# Shaping a nanobody against the toxin HicA

This site on HicA, a toxin from Peptoniphilaceae, posed a mixed chemical problem. Valine, isoleucine and tyrosine lay close to lysines and an aspartate, spread over helix, strand and loop, so a binder had to deal with greasy surface and charged groups together.

The target, possibly one domain of the protein: MTKKDKLIKDFRSASAKNKSYKDLVKLAGYLDLKIQQGQGSRFKIFDAKNRKLLELHKKSEDQNFREYEIKYIREMLDKLGV

The starting nanobody: QVQLVESGGGMVQPGGSLRLSCAASGFTYKNLYDSWVRRAPGKGPEWVSYINLIRGTIDYADSVKGRFTISRDNAKNTLYLQMNSLKPEDTALYYCARYEVNDSLEFKEIWGQGTQVTVSS

Co-folded model of the target and the binder:
Amino acid sequence: MTKKDKLIKDFRSASAKNKSYKDLVKLAGYLDLKIQQGQGSRFKIFDAKNRKLLELHKKSEDQNFREYEIKYIREMLDKLGV
Amino acid sequence: QVQLVESGGGMVQPGGSLRLSCAASGFTYKNLYDSWVRRAPGKGPEWVSYINLIRGTIDYADSVKGRFTISRDNAKNTLYLQMNSLKPEDTALYYCARYEVNDSLEFKEIWGQGTQVTVSS
């Protein structure tokens, strides 16, 4: 299992509760995604072809995602077919 | 902050070729992706191609695949788009874009001002 596959599996499992913005940045790099910083704590994720996939608020780089944020991240993964 | 300047546009007959350049200058963070995007008259932006500079992944829009080639000279910090077998529908203002990250995990996408490509008889 590659590091990429492990991280995708983690976001889809109970381990997702231990994932933070830093982990999402790592995932985005594996999936050829772009992160756009917005106003305040908002950020967006786009694919390399500029399709918007996700918009969330981050609180700090090390804070874990809440359950509804994990749900949105999983929906992004579904759109990407991974 | 990095500045991007496109060049190499112009008028060319159908079937012709052009090579676009995008020179980067100024202060630079870690460069992750370079891409080309075009805007035809009366239309919105259309993604053309990108290169992932970390993983080496390259992709093209279906409309240009087989005719266009993205490449990069890292020593010159310059992105290229070789455009062959040009068609009138390739007429557009062509922009380069660079996606960068700083040490604080802040991401920026920087755009040039564009270079015009006109394909007509």

However plausible they sound, the structures and binding effects I describe were all predicted, never measured. Numbering runs sequentially along each chain and follows no antibody scheme.

At the start, the binder's CDR1 met target residues D32 to K34, CDR2 reached Y30, D32, A48 and K49, and CDR3 covered V25, K34 and I35. Each variant was built on the running best and compared with it.

## Y33F+R55T

Honestly, the Y33F+R55T mutant looked like an improvement in predicted binding. In CDR1, F33 still lay against target D32, L33 and K34 but lacked tyrosine's hydrogen bond to the L33 backbone. In CDR2, T55 kept arginine's contact with target Y30. Binder N52 and I54 newly engaged target G29, while binder D59 lost its salt bridge to K49. Perhaps a closer CDR2 fit outweighed the losses. Both mutations were carried forward.

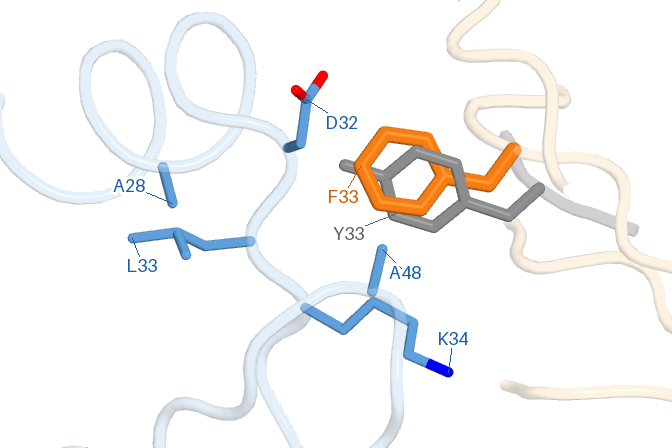
Y33F is shown with the old side chain gray, the new one orange, and target residues including D32, L33 and K34 blue. In every panel, a dashed line is a polar contact in that particular model; the description keeps to bonds found in a majority of the models.

## I54T

I54T in the binder, compared with the running best, produced looser predicted binding. This CDR2 isoleucine had rested on target G29, whereas threonine found no lasting partner, and binder F33 shifted from target D32 and L33 to A48. Glycine leaves a helix surface exposed, and a smaller, more polar side chain probably covered it less well.

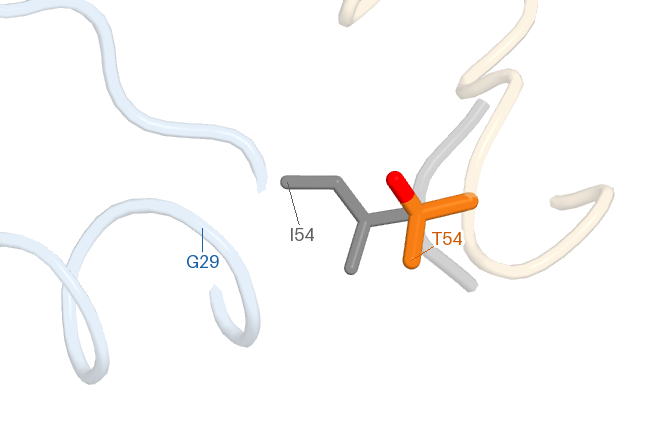
I54T is shown beside target G29.

## Y99K

With Y99K, predicted binding weakened sharply. Y99 in CDR3 had lain along target K34 and hydrogen-bonded to the backbone of I35. The lysine variant could not be placed reliably, so I can only infer the cause: it removed the ring and hydroxyl while bringing positive charge toward a target lysine.

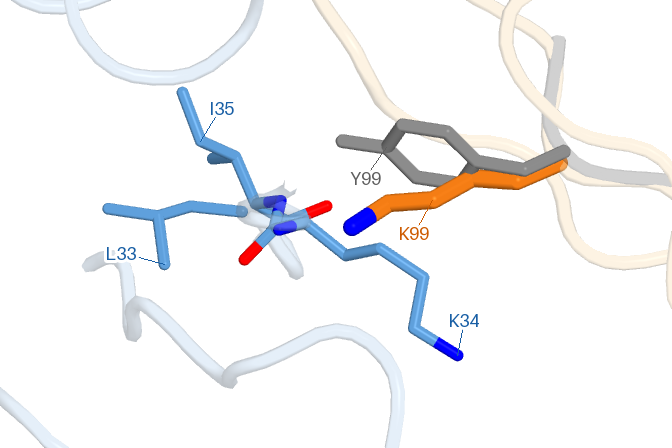
Y99K is overlaid on the earlier design's pose, near target L33, K34 and I35.

## Y99W+E106S

The predicted binding verdict on Y99W+E106S in CDR3: worsened. Tryptophan touched target K34 and I35 but lacked tyrosine's backbone hydrogen bond, and serine gave up glutamate's glancing contact with target Q37. I suspect the missing hydrogen bond, although the mutations came together and neighbouring contacts also shifted.

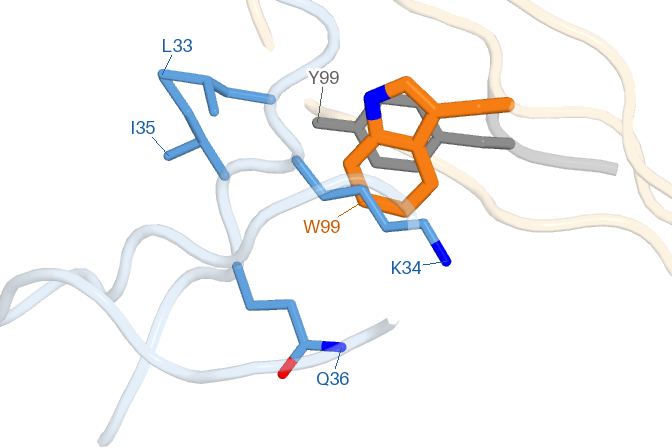
Y99W appears beside target residues L33 through Q36.

## D59Y+F107M

The D59Y+F107M mutant looked like a step forward in modelled binding. In CDR2, D59 had only grazed target K49, whereas tyrosine lay against it and hydrogen-bonded to it, suiting both lysine's hydrocarbon stem and its polar character. In CDR3, methionine kept phenylalanine's contacts with target V25 and I35. The binder's framework W47 also gained a hydrogen bond to the target's A48 backbone and contact with N50. The pair entered the running best, their separate contributions unresolved by this comparison.

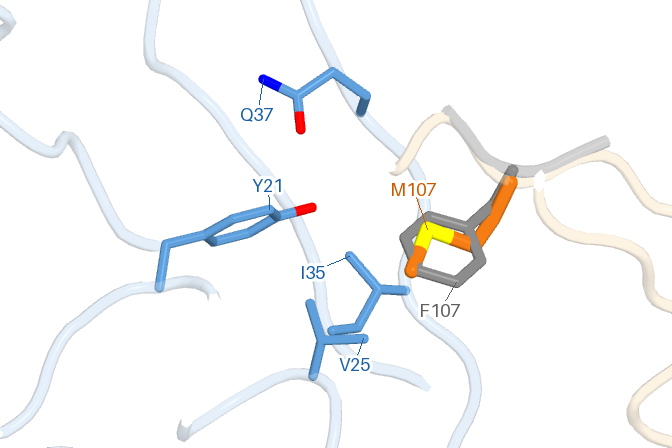
F107M is shown among target Y21, V25, I35 and Q37.

## Y50L

Against the running best, Y50L in the binder produced far looser computed binding. This CDR2 tyrosine had spanned target D32 and A48, and with leucine no dependable arrangement emerged. A shorter, branched side chain presumably could not replace a flat, polar-tipped ring between those loop residues.

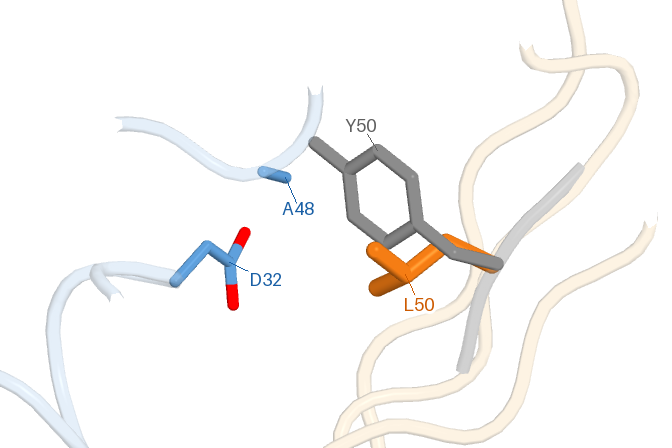
Y50L is superimposed on the earlier design's pose, with target D32 and A48.

## I54V+Y59P

With I54V+Y59P, expected binding fell steeply. Within CDR2, valine preserved isoleucine's contacts with target G29 and Y30, but proline lost hold of target K49. Binder W47 also lost its hydrogen bond to A48 and its contact with N50. That pattern pointed toward proline, which removes the aromatic ring and constrains the backbone, without clearing valine.

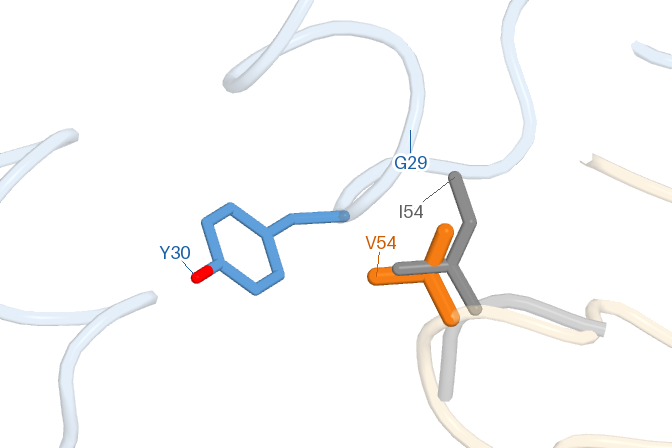
I54V is shown next to target G29 and Y30.

## K30D+F33L

The computed verdict on K30D+F33L in CDR1: binding worsened greatly. Binder K30 had lacked a stable partner, but aspartate formed a salt bridge with target K3, and the nanobody sat differently. Where F33 had met target D32 and A48, leucine merely brushed V25. With the whole pose changed, I could not assign the damage to either mutation from this variant.

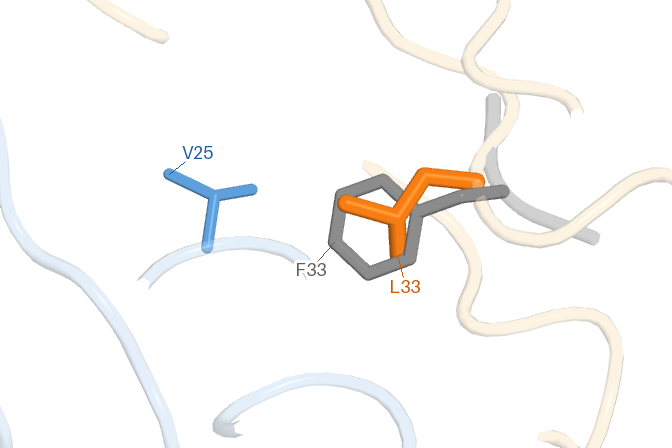
F33L appears near target V25, with the old binder laid onto the new pose.

## M107E

Frankly, the M107E mutant looked like a long step backward in predicted binding. Methionine in CDR3 had covered target V25 and I35, and the glutamate variant had no trustworthy placement. Burying a carboxylate against hydrocarbon strips away its water without compensation, which was the likely difficulty.

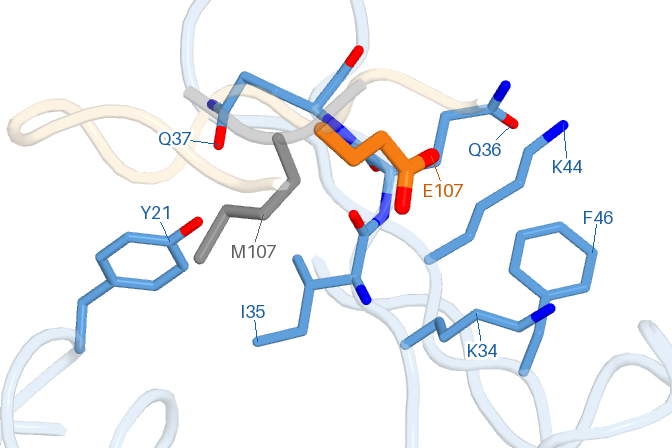
M107E is overlaid on the earlier design's pose, amid target residues including Y21, I35 and F46.

## F33G

F33G in the binder, set against the running best, gave much looser modelled binding. The CDR1 ring had contacted target D32 and A48, whereas glycine left the complex without a convincing pose. Removing the side chain probably left a gap and may have made the backbone too flexible.

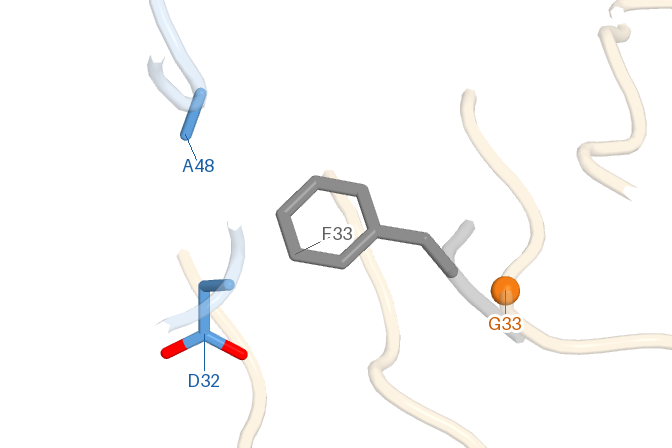
F33G is shown with target D32 and A48.

## F33M+L105D

With F33M+L105D, predicted binding weakened severely. Binder F33 had touched target D32 and A48, and L105 in CDR3 had leaned on target Y21 and K22. Neither replacement could be located with confidence. Aspartate may have been a poor substitute for leucine's nonpolar surface, or flexible methionine for the ring.

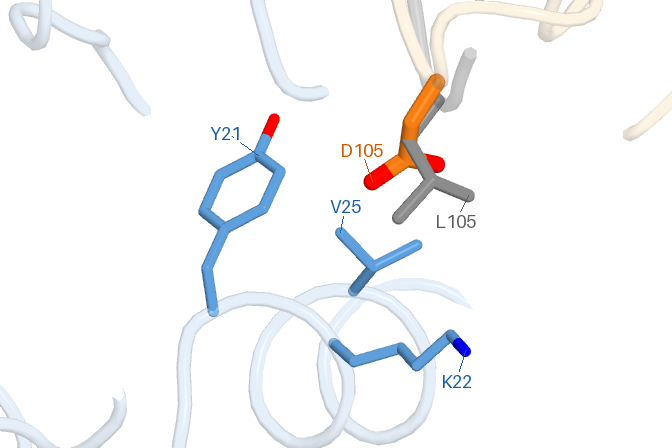
L105D is laid onto the earlier design's pose, beside target Y21, K22 and V25.

## M107F

The predicted binding verdict on M107F in the binder: improved. The restored phenylalanine met the same target residues, V25 and I35, while binder L105 exchanged target K22 for E61. A rigid ring plausibly filled this hydrophobic patch better, and it was kept. This also implied that D59Y had driven the earlier gain from D59Y+F107M.

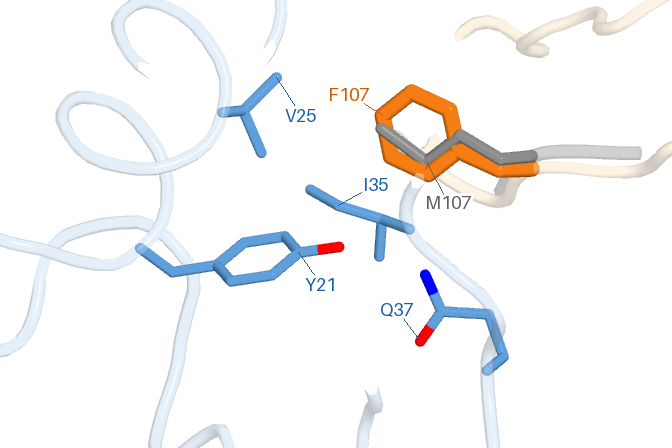
M107F appears among target Y21, V25, I35 and Q37.

## E106L

Honestly, the E106L mutant looked like a wash in computed binding. Leucine in CDR3 made fuller contact with target Q37, which glutamate had only skimmed. Placing hydrocarbon against a polar glutamine apparently offered little, and the running best kept E106.

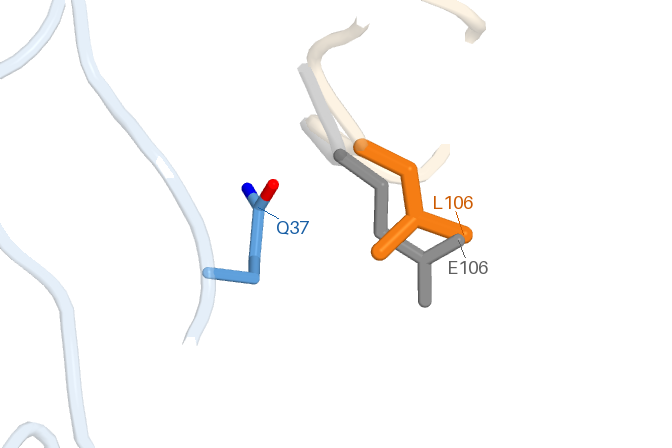
E106L is shown beside target Q37.

## I54E+T55S

Relative to the running best, I54E+T55S in the binder produced looser predicted binding. Glutamate lost isoleucine's contact with target G29, and serine traded threonine's contact with Y30 for a faint touch on D32. Both mutations removed nonpolar surface, which this part of CDR2 seemed to need against the helix.

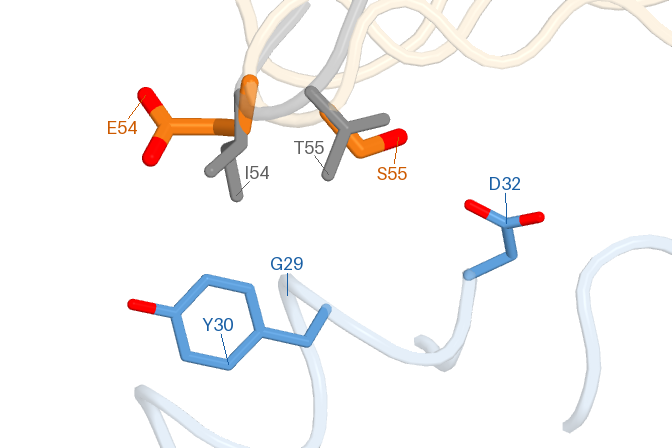
I54E+T55S is shown with target G29, Y30 and D32.

## N52R+Y99F

With N52R+Y99F, modelled binding dropped a long way. In CDR2, arginine kept the hydrogen bond to the target's G29 backbone and replaced asparagine's hydrogen bond to D32 with a salt bridge. However, binder Y50, I54 and T55 lost their respective contacts with D32, G29 and Y30. In CDR3, phenylalanine touched target K34 and I35 but lost the backbone hydrogen bond. Either mutation could have hurt.

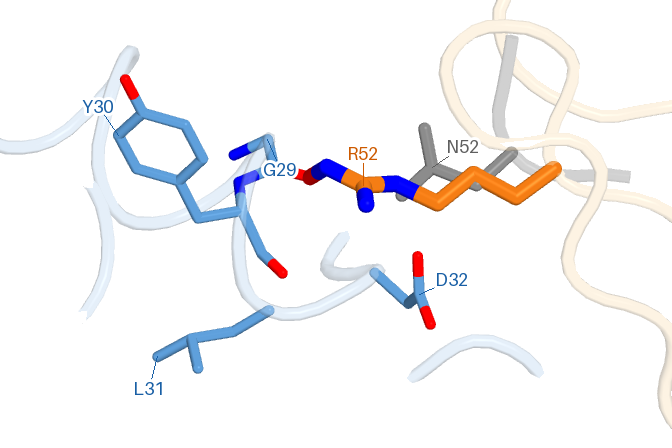
N52R appears beside target residues G29 through D32.

## Y99W+L105Y

The verdict on Y99W+L105Y in CDR3: expected binding worsened. Tryptophan again contacted target K34 and I35 without the hydrogen bond. Binder L105 had touched target Y21 and E61, with backbone hydrogen bonds to Y21 and Q37. Tyrosine retained only E61 and added V25. The larger rings apparently did not repay the lost polar contacts.

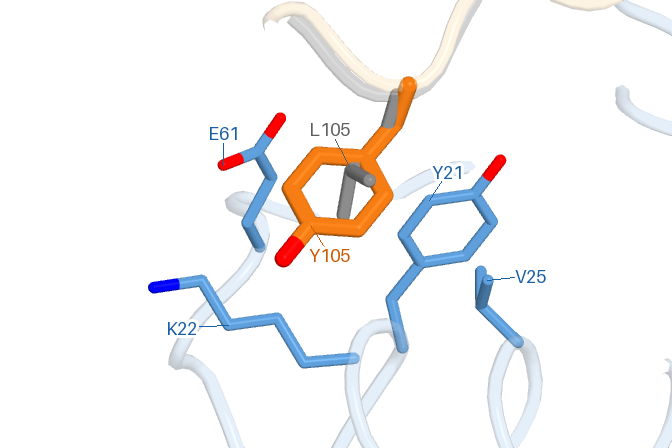
L105Y is shown among target Y21, K22, V25 and E61.

## F33L

The F33L mutant looked like an improvement in predicted binding, and it became the running best. Leucine in CDR1 kept phenylalanine's contact with target D32 and dropped A48, so the contacts did not explain the gain. Evidently the position did not require a ring. The earlier K30D+F33L result now pointed toward K30D or the combination, although that variant also carried M107.

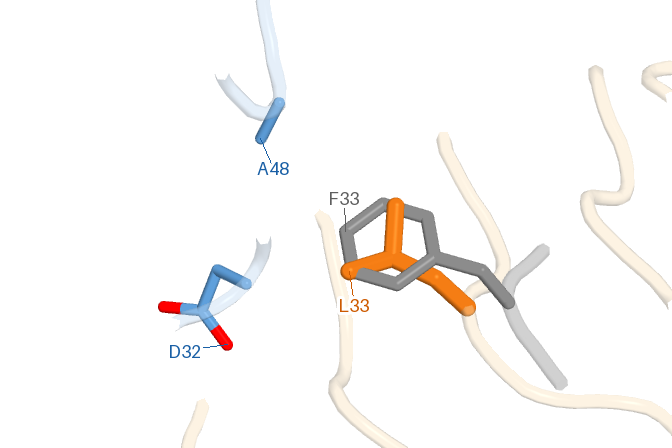
F33L is shown with target D32 and A48.

## N52R

N52R in the binder, compared with the running best, produced far looser predicted binding. Arginine formed a salt bridge with target D32 but gave up asparagine's hydrogen bonds to D32 and the G29 backbone. Binder L33 and Y50 lost contact with D32, as did I54 with Y30. The long side chain probably crowded its neighbours. It could therefore have accounted for the N52R+Y99F loss, leaving the effect of Y99F unknown.

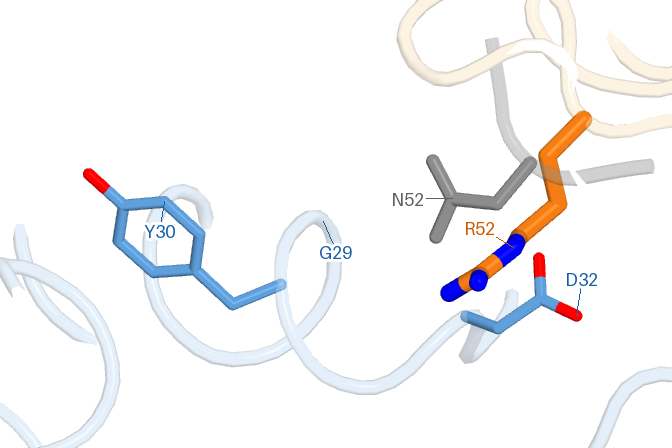
N52R is shown near target G29, Y30 and D32.

## The overall best: Y33L+R55T+D59Y

The best design differed from the start by Y33L+R55T+D59Y. Its predicted binding was far better, and its interface was modelled with confidence.

Its sequence: QVQLVESGGGMVQPGGSLRLSCAASGFTYKNLLDSWVRRAPGKGPEWVSYINLITGTIYYADSVKGRFTISRDNAKNTLYLQMNSLKPEDTALYYCARYEVNDSLEFKEIWGQGTQVTVSS

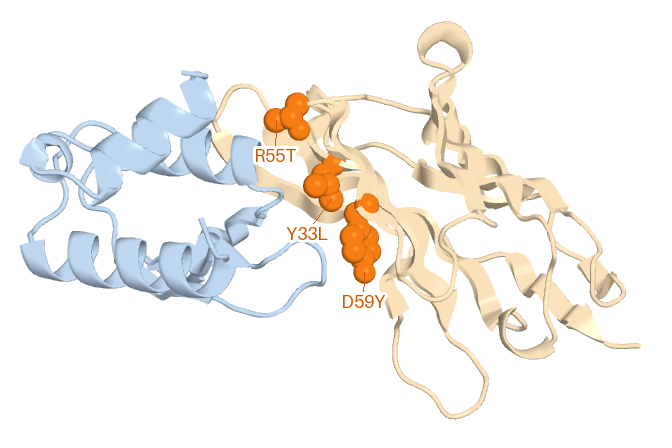
The whole final complex shows the target in pale blue, the binder in pale orange, and side chains that differ from the start as orange spheres.

So what did this target want? Around target G29, Y30 and D32, the predictions favored a close fit: compact, hydrogen-bonding asparagine at binder position 52, tyrosine at 50 and hydrophobic isoleucine at 54. Threonine served at 55, though it was never tested alone. At binder position 33, leucine was preferred to phenylalanine.

Around target K49, they favored tyrosine at binder position 59, supported by framework W47. In CDR3, they favored phenylalanine at 107 over target V25 and I35, and tyrosine at 99, able to lie along target K34 and hydrogen-bond to the strand's backbone. Binder E109 supplied a salt bridge to K34 but was never varied, while 106 accepted either glutamate or leucine.

The predictions argued against glutamate at binder position 107, lysine at 99, glycine at 33, leucine at 50 and polar residues at 54. They also disfavored arginine at 52, where an attractive salt bridge came at the expense of the surrounding fit.